The target is the bacterial HicB-like antitoxin of toxin-antitoxin system domain-containing protein: MYFPVVIHKDKKSGYGVTIPDIPGCFTVGDTLDEALANIQEAVECHLEGETEVPKPSSIDKYMQHSNYKGGVWVLVDIDLSFMSGKAVRINITVPERILRKIDKAAKKRGVPRSVFLVDAASKIAES

The starting design is a 63-residue minibinder: MSEPLIVFKNELRSEADYIATYGKAGEKLAREFKREIDKAEDIHDAGRVAVKYGAKFKRLKSQ

Predicted starting complex, target first:
């Protein structure tokens, strides 16, 4: 989804970024590319565990507002699919010895194999 | 203070007002955020303050 993003830059400093439709989510960077590249991860961290999915407003809603005077506006494609409850089926190849360890660990925790794998991988991916 | 910094700080103060809608803890966090915004001397510094207080706000919402 494309969200309006406002960027501020002074003469000798980096780039400050806010997203009006996602309050409390901020990025900063030494270059414009860095500040913009940080947006997806910042949004994912900010909205982790939230159930209400933000809806982008038209950029026209904000461009004339005095709070954003002098800011540069960009539309950024922000992937909110991580907030979806939709499961995706995948196929993986697992060595038998490792699969037995996985199943033993899942049984010890009282969860299905798939739940164990998702939980474990999610913790590592977030570290 | 440059005009871009003034505008960015005012935008961040509006964000703090949104944080303040999260009860007494939000009001306290918003006051702290505004104090740190006031100290910032350039966009990069103000942006780092904003990122810090965005993280604190996320933790507040998770409690």
């Amino acid at each position: 989804m494309y969200f309006p993003v406002v960027i501020h830059k002074d003469k000798k400093s980096g780039y400050g970024v806010t997203i009006p439709d996602i309050p409390g989510c901020f990025t900063v960077g030494d270059t414009l590319d860095e500040a913009l590249a940080n947006i997806q991860e910042a949004v994912e961290c900010h909205l982790e565990g939230e159930t209400e999915v933000p809806k982008p407003s038209s950029i026209d809603k904000y461009m004339q507002h005095s709070n954003y005077k002098g800011g540069v506006w960009v539309l950024v494609d922000i992937d909110l699919s991580f907030m979806s409850g939709k499961a995706v089926r995948i196929n993986i190849t697992v060595p038998e010895r490792i699969l037995r360890k996985i199943d033993k660990a899942a049984k010890k925790r009282g969860v299905p194999r798939s739940v164990f794998l998702v939980d474990a991988a999610s913790k590592i991916a977030e570290s | 203070m440059s005009e871009p910094l003034i505008v960015f700080k005012n935008e961040l103060r509006s964000e703090a007002d949104y944080i303040a809608t999260y009860g007494k803890a939000g009001e306290k966090l918003a006051r702290e955020f505004k104090r740190e915004i006031d100290k910032a001397e350039d966009i990069h510094d103000a942006g780092r303050v904003a990122v810090k207080y965005g993280a604190k706000f996320k933790r507040l919402k998770s409690q």

The site spans the target's strands, including H8, G16, T18, T27 and V28, and nearby loops bearing D10, S13, F26, Y68 and K69. It extends to a helix at H46. The binder meets it mainly with helices 1 and 3. All structures here are computed, and so is every verdict on whether a mutation helps or harms binding; nothing is measured. Each candidate is compared with its parent sequence, the best design so far.

## Candidate 1

Q: What does V51A do in the binder's helix 3?

A: The modelled interface deteriorates sharply. V51 rests against target F26 and T27, whereas the alanine variant cannot be placed reliably on the target. Trimming the branched side chain probably removes useful hydrophobic packing.

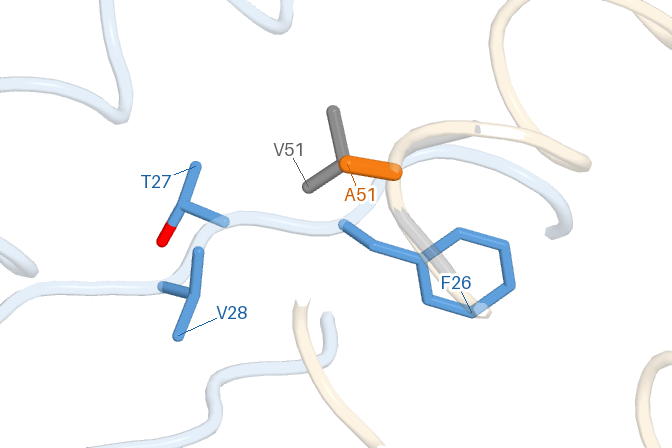
V51A is overlaid on the parent's pose near target F26, T27 and V28, with the old side chain gray, the new one orange and target residues blue. Only one of the repeated predictions is pictured each time, with dashes for its possible hydrogen bonds; the discussion ignores those that don't recur across predictions.

## Candidate 2

Q: How does E3K/F33W, in helices 1 and 2, fare?

A: The modelled interface deteriorates greatly, leaving no dependable binding arrangement. In the parent, E3 forms a salt bridge with target K69, and F33 touches target F26. Lysine may repel K69, and tryptophan may crowd F26, but the two effects cannot be separated.

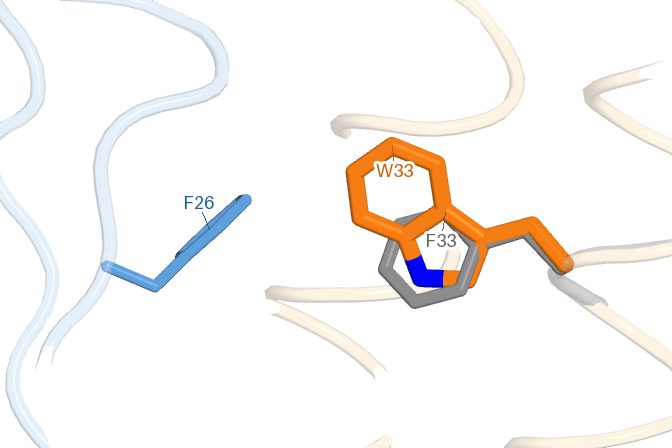
F33W is shown beside target F26.

## Candidate 3

Q: What follows from G47W/K58Q, both in helix 3?

A: A large deterioration follows, and the modelled binder has no clear placement. Binder G47 only grazes target V28, while K58 lies against target H46 and E48 and hydrogen-bonds to the E48 backbone. There may be no room for tryptophan, or the shorter, neutral glutamine may fail to replace lysine's contacts.

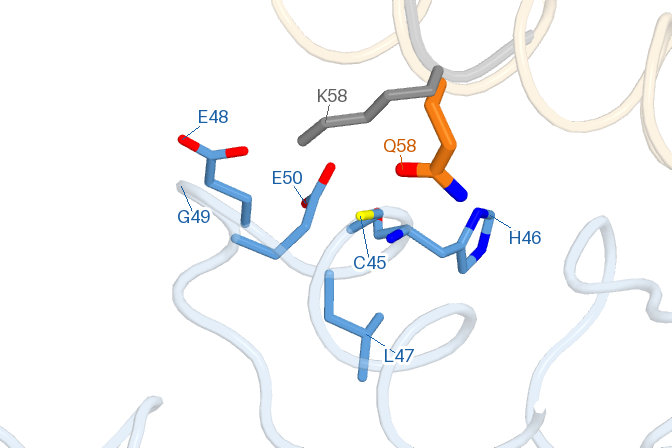
K58Q is overlaid on the parent's pose near target H46, E48 and E50.

## Candidate 4

Q: What happens with P4F/S14K in helix 1?

A: The modelled interface deteriorates severely. Binder P4 sits against target D10, and S14 hydrogen-bonds to target N67. Both replacements are bulkier and could disturb these contacts, but without a trustworthy structure for the variant, the cause stays open.

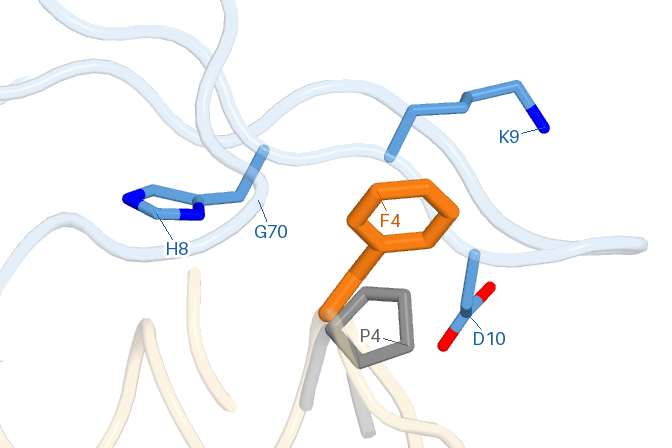
P4F is overlaid on the parent's pose near target H8, K9 and D10.

## Candidate 5

Q: What is the effect of I43V/H44Y at the start of helix 3?

A: The modelled interface improves. Binder V43 keeps isoleucine's contacts with target H8, K9 and D10 and its backbone hydrogen bonds to D10 and S13, but no longer reaches target Y15. Binder Y44 retains the backbone bond to S13 and the packing against target G14 and V28, exchanging histidine's hydrogen bond to D30 for contact with G29.

Elsewhere, binder V7 loses touch with target Y68, and binder D42 loses its hydrogen bond to S13. Tyrosine may compensate by covering the flat surface around the glycines, though neither mutation is tested alone. Both enter the parent sequence.

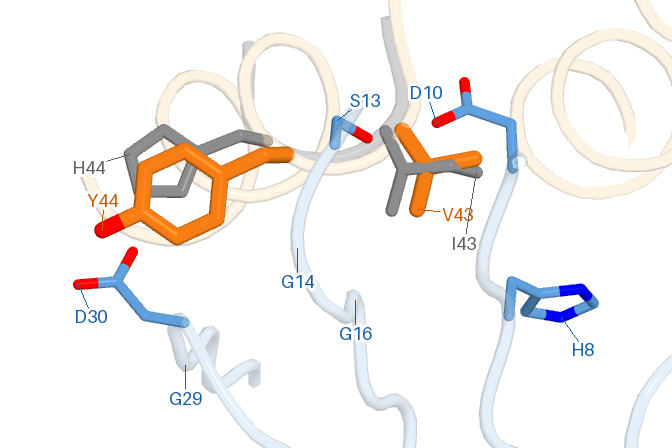
I43V/H44Y is shown with target H8, D10, S13, G14, G29 and D30.

## Candidate 6

Q: How does Y18F/A50V, in helices 1 and 3, compare?

A: The modelled interface deteriorates markedly, and the binder's position becomes uncertain. In the parent, Y18 meets target P23 and A50 meets target F26. Valine may be too large for its space, or the tyrosine hydroxyl may matter in a way the contacts do not reveal.

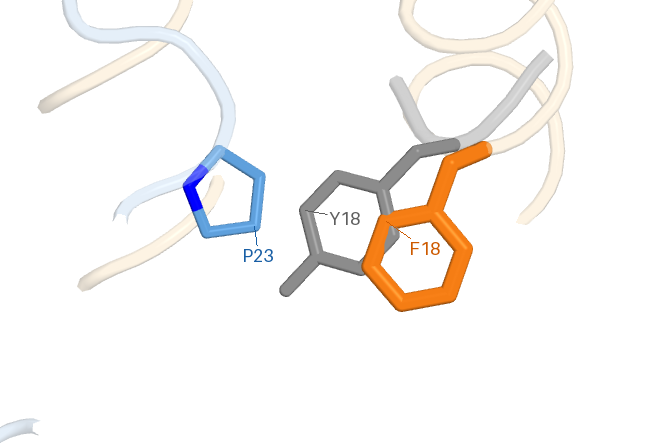
Y18F is overlaid on the parent's pose beside target P23.

## Candidate 7

Q: What does F8T/K61L do in helices 1 and 3?

A: It causes a steep deterioration, with no convincing modelled complex. Binder F8 covers target H8 and G16, and binder K61 forms a salt bridge with target E50. Threonine lacks the broad ring and leucine lacks the charge, so either loss could contribute.

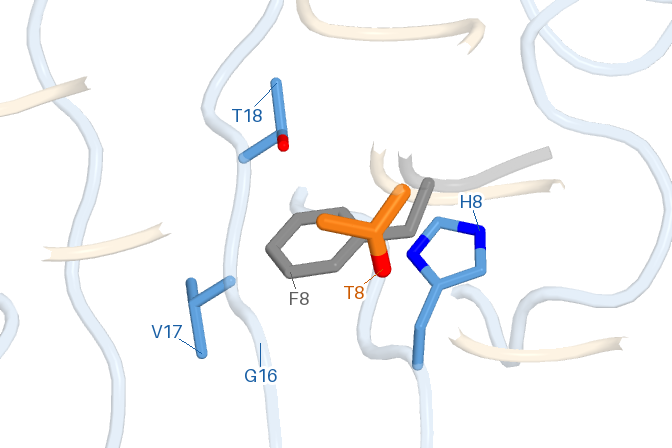
F8T is shown with target H8, G16, V17 and T18.

## Candidate 8

Q: What comes of F8Y/E11L in helix 1?

A: The modelled interface improves greatly. Binder Y8 keeps a ring against target H8 and G16. L11 gives up glutamate's hydrogen bonds to target H8 and T18 while staying against T18 and Y68.

Burying a charge can cost more than its hydrogen bonds repay, so leucine may suit this spot better. The new tyrosine hydroxyl could also contribute. The pair is carried forward.

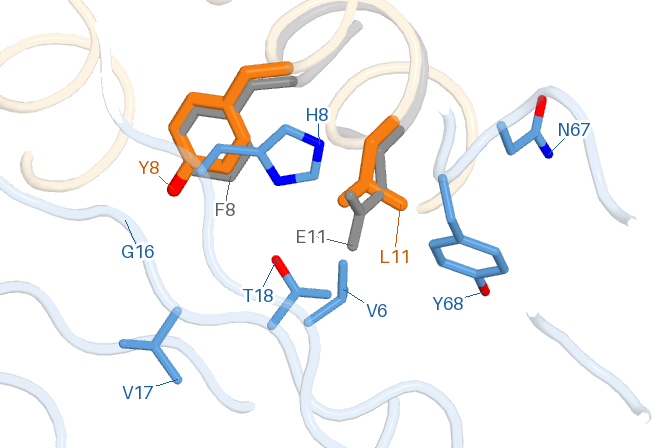
F8Y/E11L is shown with target H8, G16, T18 and Y68.

## Candidate 9

Q: How does P4F fare on its own?

A: The modelled interface deteriorates. Proline and phenylalanine both touch target D10, so the contacts do not explain the difference. Proline may suit the first turn of helix 1, while a large nonpolar ring probably gains little beside an aspartate.

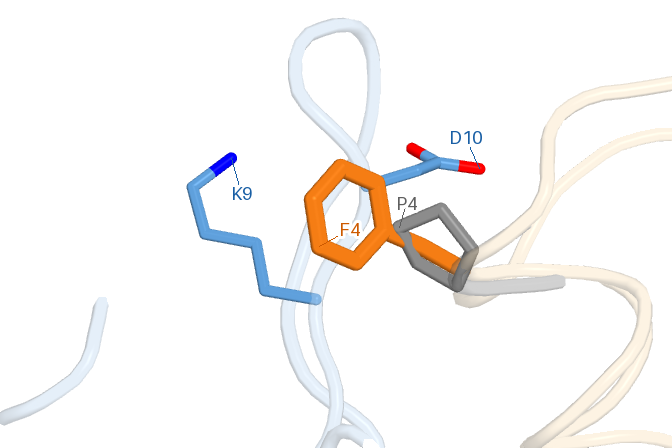
P4F is shown beside target K9 and D10.

## Candidate 10

Q: What happens with P4E/Y8T in helix 1?

A: The deterioration is large, and no reliable complex is predicted. Glutamate puts a negative charge where P4 meets the acidic target D10, and threonine removes the ring over target H8 and G16. Both candidates with T8 fare badly, but each carries another mutation.

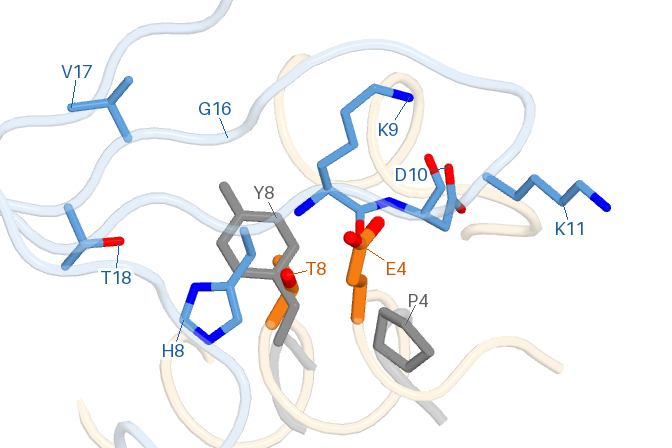
P4E/Y8T is overlaid on the parent's pose near target H8, D10 and G16.

## Candidate 11

Q: What is the effect of P4F/Y44I, in helices 1 and 3?

A: The modelled interface deteriorates strongly. Binder F4 still touches target D10. I44 keeps the backbone bond to target S13 and the contacts with G14, V28 and G29, and also leans on S13. Binder V51 gains contact with V28, while binder V43 loses target H8.

P4F alone costs less on this same parent, which suggests that Y44I adds harm. A branched side chain may fit this surface less well than a flat ring.

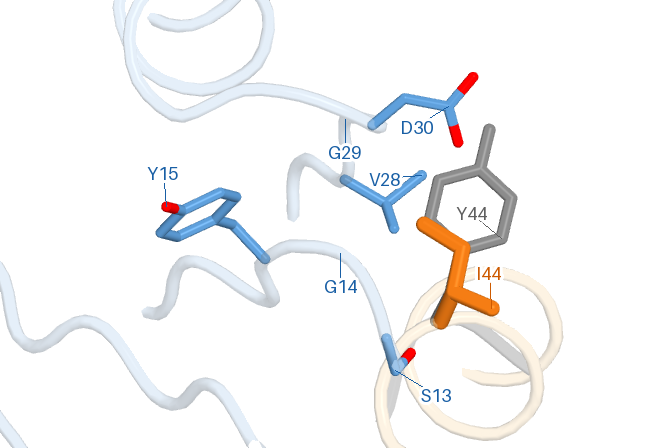
Y44I is shown with target S13, G14, V28 and G29.

## Candidate 12

Q: How does S2Y/V43Y, in the opening loop and helix 3, compare?

A: The modelled interface deteriorates heavily, with no settled placement. Binder S2 scarcely reaches target D10, whereas V43 nestles against target H8, K9 and D10 and bonds through its backbone to D10 and S13. That space accepts valine or isoleucine but may be too tight for tyrosine, although S2Y could share the blame.

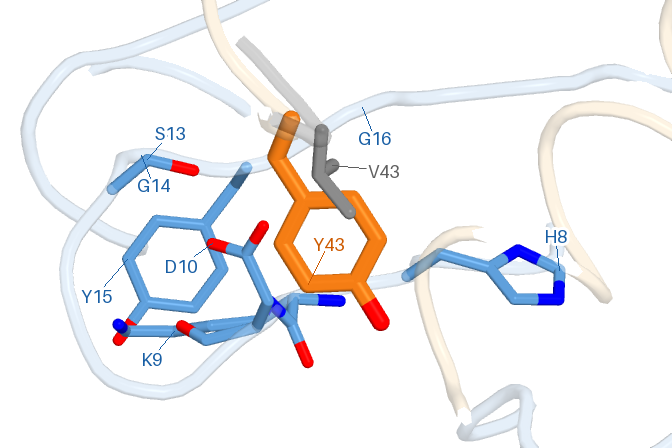
V43Y is overlaid on the parent's pose near target H8, K9, D10 and S13.

## Candidate 13

Q: What does L5H/E15D do in helix 1?

A: The modelled interface deteriorates substantially. Binder position 5 only brushes target D10 with either residue. D15 preserves glutamate's hydrogen bond to the target G24 backbone and its contact with F26, and adds P23.

Other contacts shift: binder P4 gains target K9, binder V7 trades target K69 for H8 and Y68, and binder K58 loses target H46. The shorter aspartate might pull the binder out of position, but the contacts give no clear explanation and L5H may also matter.

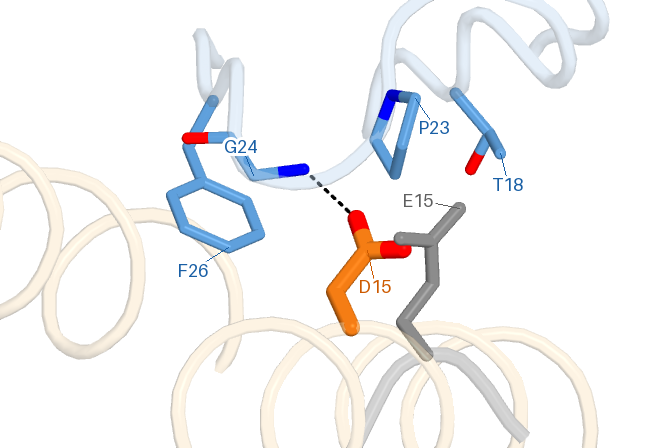
E15D is shown with target P23, G24 and F26.

## Candidate 14

Q: What follows from Y8S in helix 1?

A: The modelled interface deteriorates drastically. Binder Y8 lies across target H8 and G16, and with serine the binder cannot be positioned with confidence. This single mutation isolates position 8 and agrees with both threonine variants. Because glycine has no side chain, a large ring is probably needed to fill the space above G16.

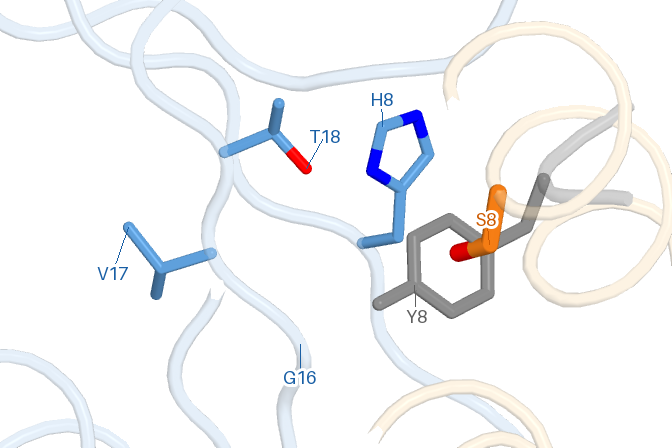
Y8S is shown with target H8, G16, V17 and T18.

## Candidate 15

Q: How does E15Y in helix 1 fare?

A: The modelled interface deteriorates. The new tyrosine lies against target P23, G24 and F26 but lacks glutamate's hydrogen bond to the G24 backbone. Binder E3, P4 and V7 gain packing against target K69, K9 and H8, respectively. Meanwhile, binder Y18 and K58 lose target P23 and H46, and binder K61 loses its salt bridge to target E50.

Taken with the aspartate variant, this suggests that both glutamate's reach and its hydrogen bond are useful.

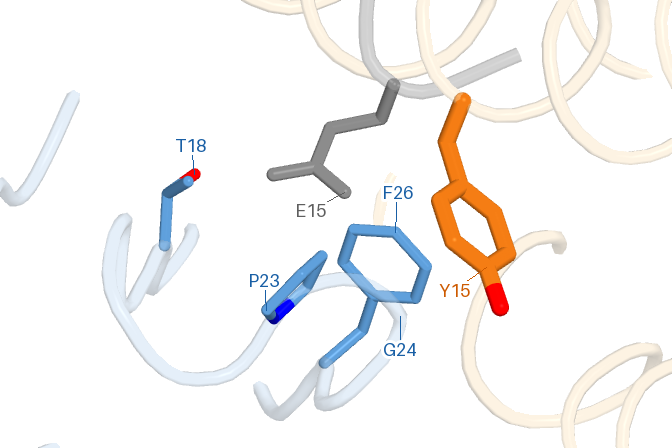
E15Y is shown with target P23, G24 and F26.

## Candidate 16

Q: What happens with V7N in helix 1?

A: The modelled interface improves. Valine and asparagine both rest against target K69, and no new hydrogen bond appears, so the contacts leave the gain unexplained. A polar amide may be better suited to the surroundings of a charged lysine. V7N joins the parent sequence.

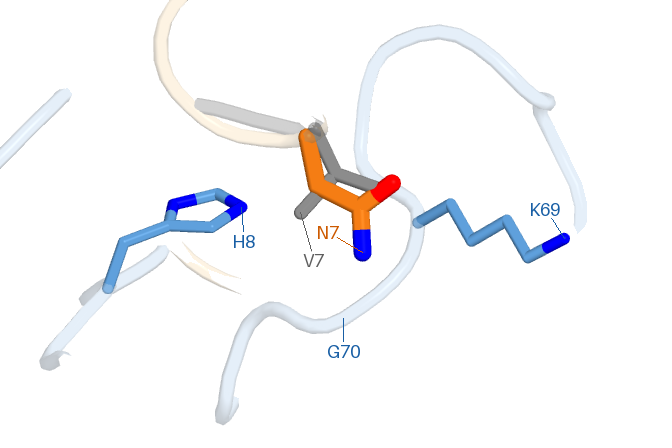
V7N is shown with target H8, K69 and G70.

## Candidate 17

Q: What comes of L12Q/R48Y, in helices 1 and 3?

A: The modelled interface deteriorates sharply. Binder Q12 keeps leucine's contact with target F26 and adds a hydrogen bond to target T18. Binder position 48 hardly meets target V28 before or after. The new bond may not repay placing a polar group against F26, or losing arginine may affect the binder itself.

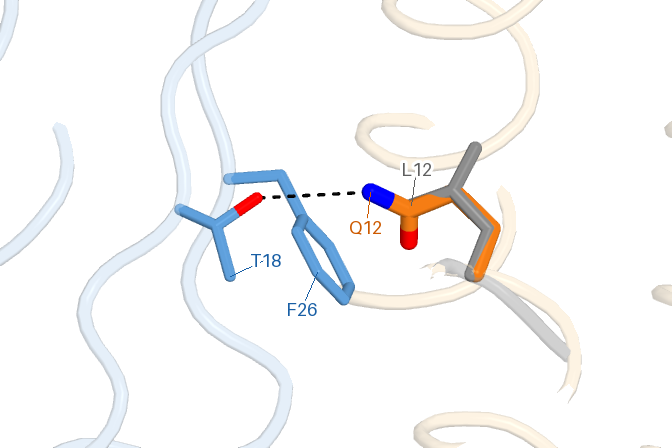
L12Q is shown with target T18 and F26.

## What the predictions favor

The best design is candidate 16, which carries V7N/F8Y/E11L/I43V/H44Y and has a far better modelled interface than the start: MSEPLINYKNLLRSEADYIATYGKAGEKLAREFKREIDKAEDVYDAGRVAVKYGAKFKRLKSQ

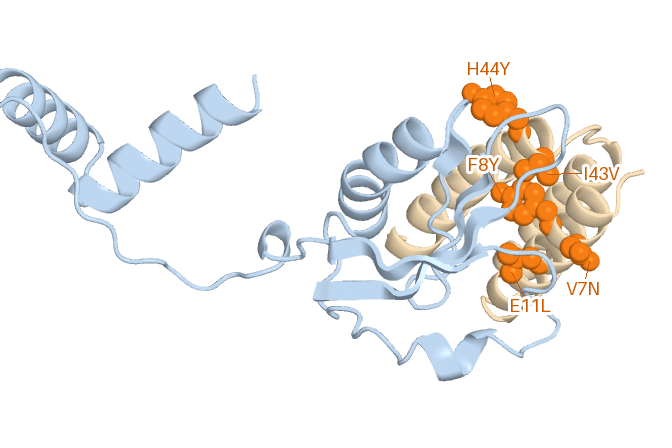
The final complex is shown with the target pale blue, the binder pale orange and the side chains that differ from the start as orange spheres.

On binder helix 1, the predictions favor an aromatic ring at position 8 over target H8 and G16, proline at 4 beside target D10, and asparagine at 7 beside target K69. They also favor glutamate at 15, reaching the target G24 backbone. Leucine appears to suit position 11, against target T18 and Y68, and position 12, against target F26, though that evidence comes from paired mutations.

On helix 3, they favor valine over alanine at 51, against target F26 and T27. Paired mutations point to a compact branched residue at 43 and tyrosine at 44, where the binder's backbone bonds to the target loop carrying D10 and S13. The best design also keeps Y18 against target P23, A50 against F26, and K58 against target C45, H46 and the E48 backbone.

The clearest things to avoid, by these predictions, are small side chains at binder positions 8 and 51 and aromatic replacements at 4 and 15. More tentatively, they disfavor a polar residue at 12 and much added bulk at 43, 47 or 50. Throughout, a close fit to the target's strands and F26 appears to matter more than extra hydrogen bonds.